# Designing a minibinder against a BON domain protein

The target is a BON domain-containing protein from the bacterial family Chitinophagaceae, and the binder is a helical miniprotein of 63 residues.

Target sequence: MAKLDEKDAARLRAHEDQKIEQEINRKLSAVMAWDTSDIQITIHDGTVLLEGTVADTKAAEQTVLVVFTVRGVRKIENKIRIRRERMASTVSRSDSDFTSMSDEDQEKDKDE

Starting binder: QSYIDFLQEAFKELNEAADDPERRRRLYEKYEEKMKDDPRFSPDKYELAVKAMKEFIAELDAD

The predicted pose of the binder on its target:
Amino acid sequence: MAKLDEKDAARLRAHEDQKIEQEINRKLSAVMAWDTSDIQITIHDGTVLLEGTVADTKAAEQTVLVVFTVRGVRKIENKIRIRRERMASTVSRSDSDFTSMSDEDQEKDKDE
Amino acid sequence: QSYIDFLQEAFKELNEAADDPERRRRLYEKYEEKMKDDPRFSPDKYELAVKAMKEFIAELDAD
């Protein structure tokens, strides 16, 4: 008796996770502003693990936010890397110290 | 990190209040107010987070 209940509960959780995954994929595939093609999604019991790479920190933040908008997502573990720093040896750096090409773009018209 | 942790807590509470519109409204206002003056939220991050919360709530209200 307990074996059937446990198997049924596991199937329901897997079915719900599959729905969440389909919705995440649908929303990410509709994204046109940044490249989501190297994002890997693993879902278990409402916990979403995001891995892979994106071009910049804004794309990573937007990807996380898109996943948050999917009903049923209970937790997100963000392991997305910025493509230029995938193999960085200085992992103790703070994310606020990330220097990107966007800083140069922001300063092209800056009055110094 | 603390930006993501902040959002994690906000969306966790919003999901728990999925059947309680009054709670959702108070949660949205609470988190929007906290983000508004938080130095960890640049204007761009603030706008993106608010938009995501509004979108989530709007989908719940449509049900």

The target's site comprises a helix carrying Glu61, Val64, Leu65, Phe68 and Thr69, a loop from Val70 to Arg74, and a strand carrying Lys75, Ile76 and Asn78. Glu23 and Lys27 sit on another helix.

All structures and binding effects here come from computation, with nothing measured. Each round mutates the parent, meaning the best design so far, and is compared with it.

## The binder's first and third helices

What happens when the binder's Leu7 changes to Phe? The mutation is predicted to weaken binding. Leu7, in the first helix, packs against target Phe68, whereas the variant has no reliable bound structure. A rigid ring may be too bulky here.

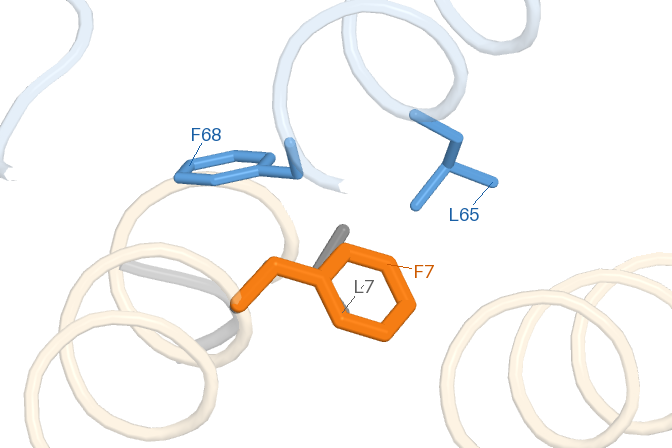
Leu7 to Phe near target Leu65 and Phe68, with the old side chain gray, the new one orange and target residues blue. Only one of the repeated predictions is pictured each time, with dashes for its possible hydrogen bonds; the discussion ignores those that don't recur across predictions.

How does the binder fare with Gln8 to Trp, Phe56 to His and Leu60 to Gln? The predicted loss is large. In the parent, Gln8 touches target Phe68 and Lys75 and hydrogen-bonds to the Ile76 backbone. On the third helix, Phe56 and Leu60 lie against target Arg71, with Phe56 also meeting Thr69. The variant cannot be placed with confidence, and lost hydrogen bonding or lost nonpolar packing could be responsible.

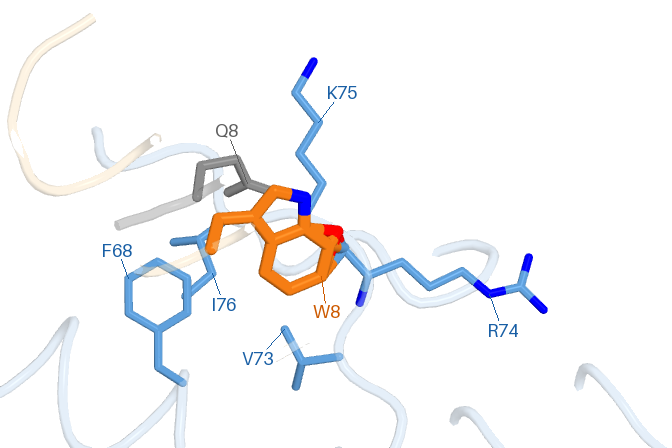
Gln8 to Trp beside target Phe68, Lys75 and Ile76.

What follows from Tyr3 to Phe, Phe11 to Gly and Glu55 to Tyr? Together they are predicted to diminish binding sharply, leaving no dependable pose. The parent's Tyr3 and Glu55 only graze the target, but Phe11 rests on target Phe68. Glycine removes that ring and tends to destabilize helices, making it a plausible but unproven cause.

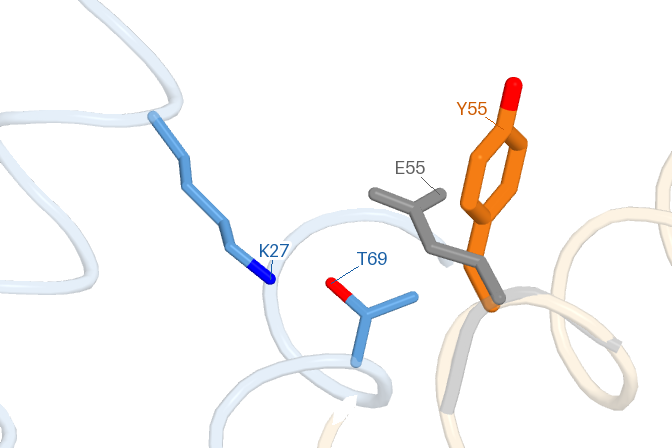
Glu55 to Tyr near target Lys27 and Thr69, with the variant overlaid on the parent's pose.

What about Glu55 to Ile, Phe56 to Tyr and Glu59 to Ala, all in the third helix? The predicted effect is strongly negative, and the binder's placement becomes uncertain. Alanine cannot form Glu59's salt bridge with target Lys27, and tyrosine adds a hydroxyl where Phe56 meets target Thr69 and Arg71. Either might contribute.

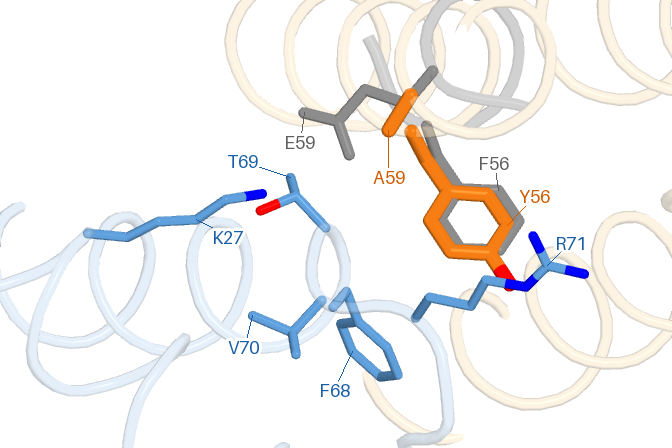
Phe56 to Tyr and Glu59 to Ala near target Lys27, Thr69 and Arg71.

## Around target Phe68 and the adjoining loop

How does the first helix respond to Gln8 to Trp, Phe11 to Met and Asn15 to Met? Binding is predicted to weaken greatly, and no trustworthy complex emerges. The mutations replace Phe11's ring on target Phe68 and the amides that reach the target backbone, Gln8 at Ile76 and Asn15 at Gly72 and Val73. Their separate costs are unknown.

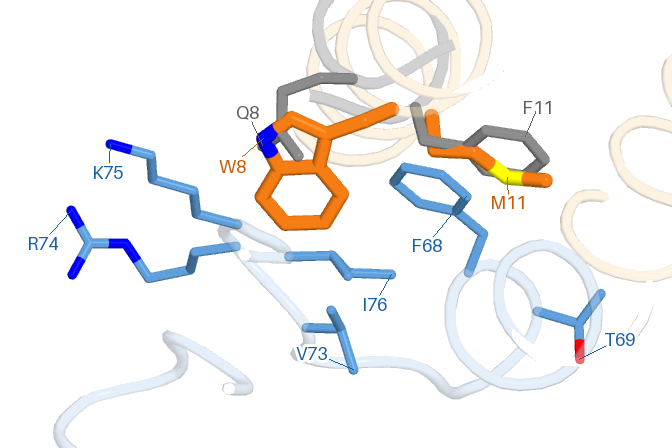
Gln8 to Trp and Phe11 to Met near target Phe68 and Ile76, with the variant overlaid on the parent's pose.

What do Asn15 to Glu and Ala49 to Leu do together? They bring a predicted loss. Leu49 packs on target Leu65, which alanine only brushed, but Glu15 loses the hydrogen bonds to the target's Gly72 and Val73. A carboxylate cannot donate to backbone carbonyls as an amide can, which may outweigh the added packing.

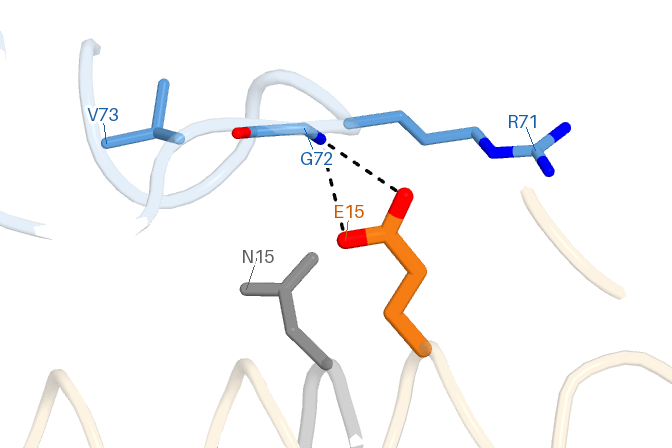
Asn15 to Glu beside target Arg71, Gly72 and Val73.

What comes of Phe11 to Val with Glu55 to Asn? The pair is predicted to diminish binding severely, with no reliable pose. Glu55 is marginal to the parent's interface, so the likelier cause is that short, branched valine cannot cover target Phe68 as Phe11 does.

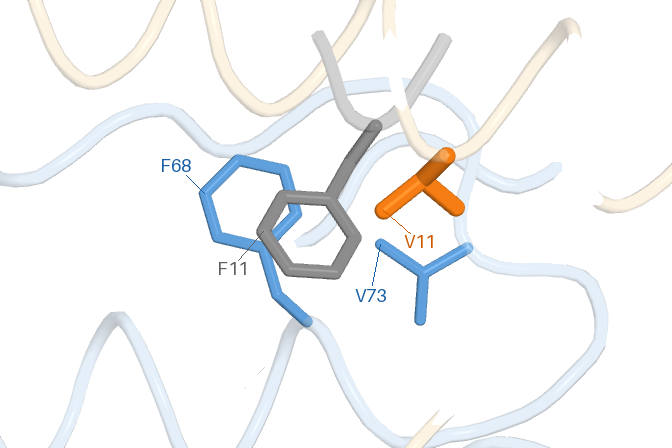
Phe11 to Val near target Phe68 and Val73.

How do Ile4 to Met, Asn15 to Gln and Lys45 to Arg affect the design? They are predicted to strengthen binding, and the variant becomes the parent. Met4 keeps isoleucine's contact with target Val64 and also reaches Glu61, while Arg45 preserves the salt bridge to that glutamate. Gln15 still bonds to the target's Val73 backbone, though not to Gly72. Binder Glu59 also approaches the like-charged target Glu23. Methionine's reach may help, but credit belongs to the set.

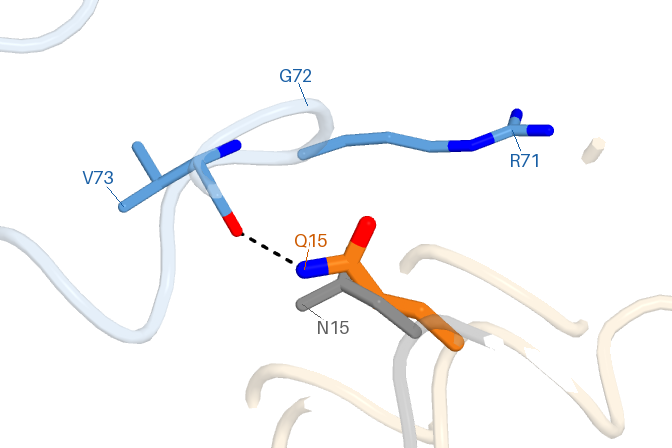
Asn15 to Gln beside target Arg71, Gly72 and Val73.

What is the effect of Phe11 to Ala, Ala49 to Gly and Phe56 to Tyr? The result is a large predicted loss, with no convincing bound structure. Ala11 gives up the ring that meets target Phe68, Gly49 may loosen the third helix near target Leu65, and Tyr56 adds polarity near target Thr69. Any of these could matter.

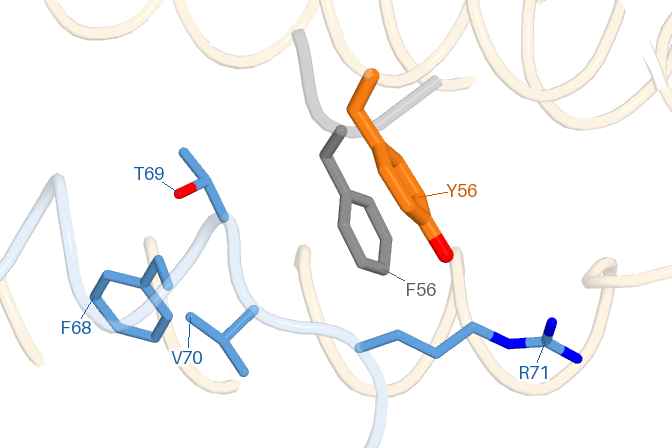
Phe56 to Tyr near target Thr69 and Arg71, with the variant overlaid on the parent's pose.

## The target's strand and the edges of the site

What does shortening Gln8 to Asn do? The predicted effect is strongly positive, and Asn8 is carried forward. In the current parent, Gln8 only packs on target Phe68. Asn8 keeps that contact and regains both Lys75 and the hydrogen bond to the Ile76 backbone. Binder Met4 now reaches target Ile76 and Asn78, Phe11 reaches Leu65, and Glu59 moves clear of Glu23. The shorter amide probably seats the first helix more snugly.

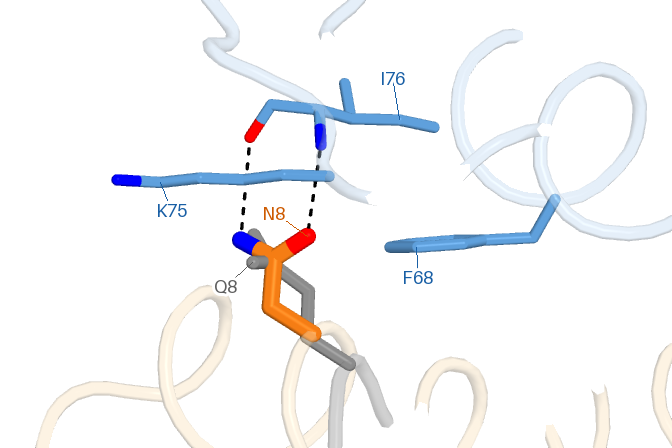
Gln8 to Asn beside target Phe68, Lys75 and Ile76.

What happens with Lys51 to Arg in the third helix? Predicted binding is essentially unchanged, so the parent stays. Both side chains are positive, and neither makes lasting contact with the target.

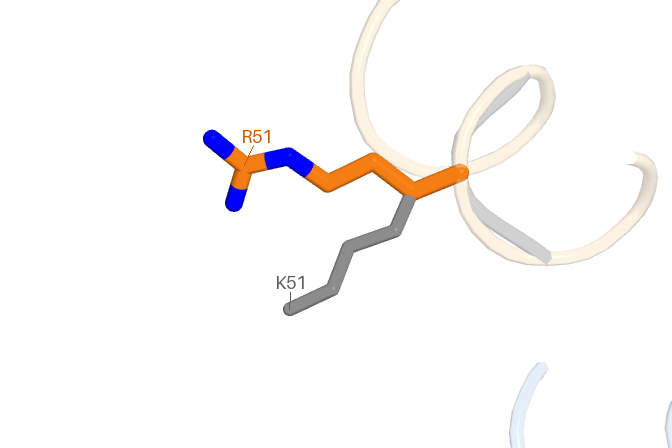
Lys51 to Arg, with the parent overlaid on the new pose and no target residue close enough to draw.

How does the design respond to Gln15 to Trp with Glu55 to Asp? A large loss is predicted. Gln15 now hydrogen-bonds to the backbone of target Val70, Gly72 and Val73, whereas Trp15 merely packs on Arg71. Asp55 loses a faint contact with target Thr69, and binder Phe11 and Leu60 slip off target Leu65 and Arg71, respectively. The missing hydrogen bonds seem the likeliest cause.

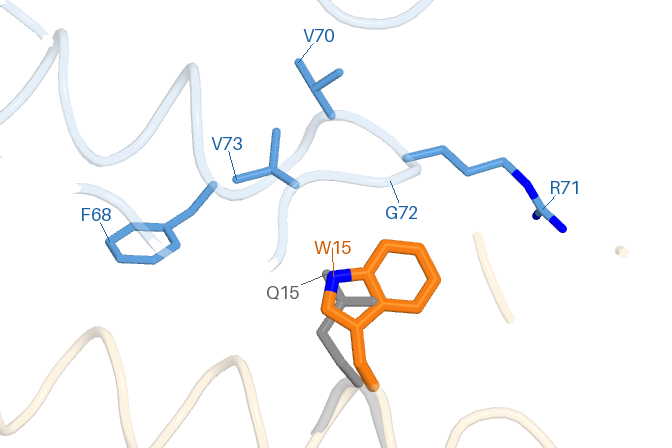
Gln15 to Trp near target Val70 through Val73, with the parent overlaid on the new pose.

What does Tyr3 to Asn do at the start of the first helix? It is predicted to weaken binding considerably. Tyr3 now packs on target Glu61, but Asn3 has no steady partner. Binder Phe11 loses target Leu65, Gln15 loses Val70 and Arg71, and Glu59 nears Glu23 again. The tyrosine may help position the whole helix.

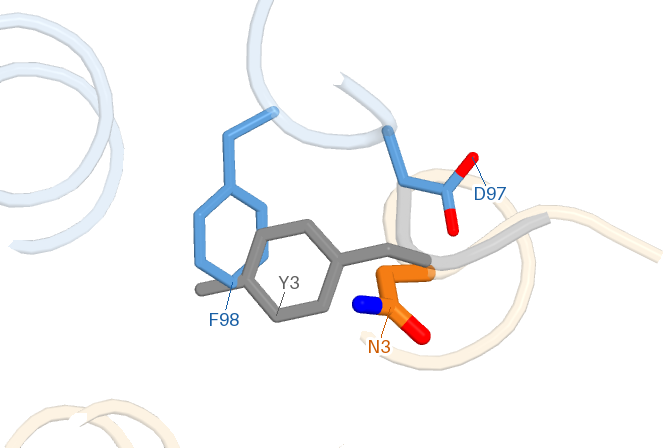
Tyr3 to Asn near target Asp97 and Phe98, with the parent overlaid on the new pose.

And what of Tyr3 to Phe by itself? Here the predicted effect is negative, though less so than with asparagine. The contact with target Glu61 again disappears, binder Phe11 leaves target Leu65, and Glu59 approaches Glu23. Both ring and hydroxyl appear to contribute.

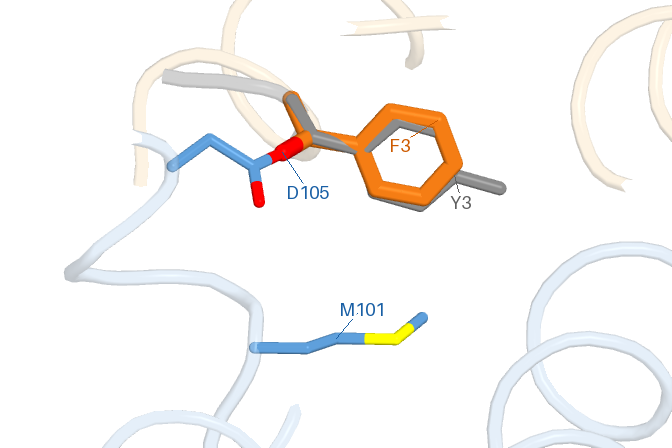
Tyr3 to Phe near target Met101 and Asp105, with the parent overlaid on the new pose.

## Packing along the target's helix

What results from Phe56 to Leu with the binder's Asp61 to Glu? The pair is predicted to boost binding and is carried forward. Leu56 keeps target Thr69 but releases Arg71, which gains a backbone hydrogen bond with binder Glu59. Binder position 61 has no steady target contact before or after. Leucine may give the loop room to settle, though neither mutation is tested alone.

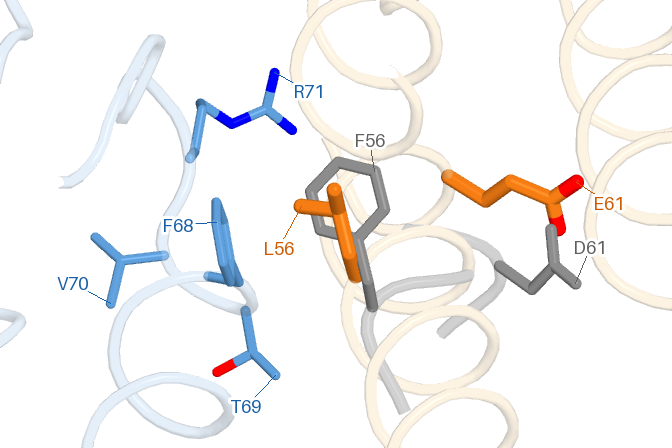
Phe56 to Leu and binder Asp61 to Glu, shown with target Phe68, Thr69 and Arg71.

How does Phe11 to Leu compare with this parent? It gives a predicted loss, so Phe11 stays. Leu11 keeps target Phe68 and trades Leu65 for Val73 through Ile76. Target Phe68 picks up binder Leu14, Met53 and Leu56 but loses Met4 and Asn8. The aromatic ring apparently supports a better arrangement, despite these new contacts.

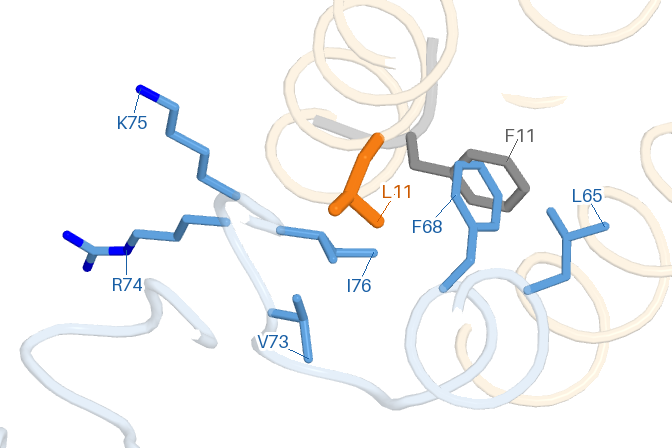
Phe11 to Leu among target Leu65, Phe68 and Val73 through Ile76.

## What this target wants

The best design carries Met4, Asn8, Gln15, Arg45, Leu56 and Glu61. It has a confidently modelled interface and a large predicted gain over the start.

Final binder: QSYMDFLNEAFKELQEAADDPERRRRLYEKYEEKMKDDPRFSPDRYELAVKAMKELIAELEAD

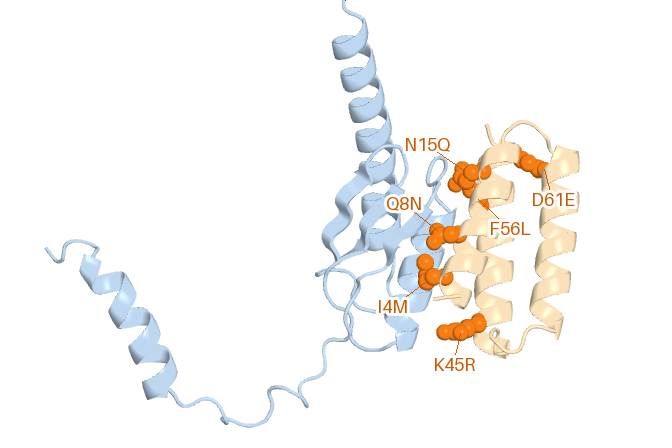
The final complex, with the target pale blue, the binder pale orange and side chains that differ from the start as orange spheres.

The predictions favor nonpolar cover for target Phe68 from binder Met4, Leu7 and Phe11, with the latter two also meeting Leu65. They favor amides facing the target's backbone: Asn8 at Ile76 and Gln15 at the Val70 to Val73 loop. Tyrosine is preferred at binder position 3.

From the third helix onward, the favored design sets Leu56 against target Thr69 and Leu60 against Arg71. Opposite charges pair up at the edges: binder Arg45 with target Glu61, Glu59 with Lys27, and Asp63 with Arg71. Binder Glu59 still lies near target Glu23, a possible source of repulsion.

The predictions argue against Phe at binder position 7, Leu at 11, and Asn or Phe at 3. Less certainly, because they appear only in combinations, they disfavor other replacements for Phe11, Trp at 8, Glu, Met or Trp at 15, and His or Tyr at 56.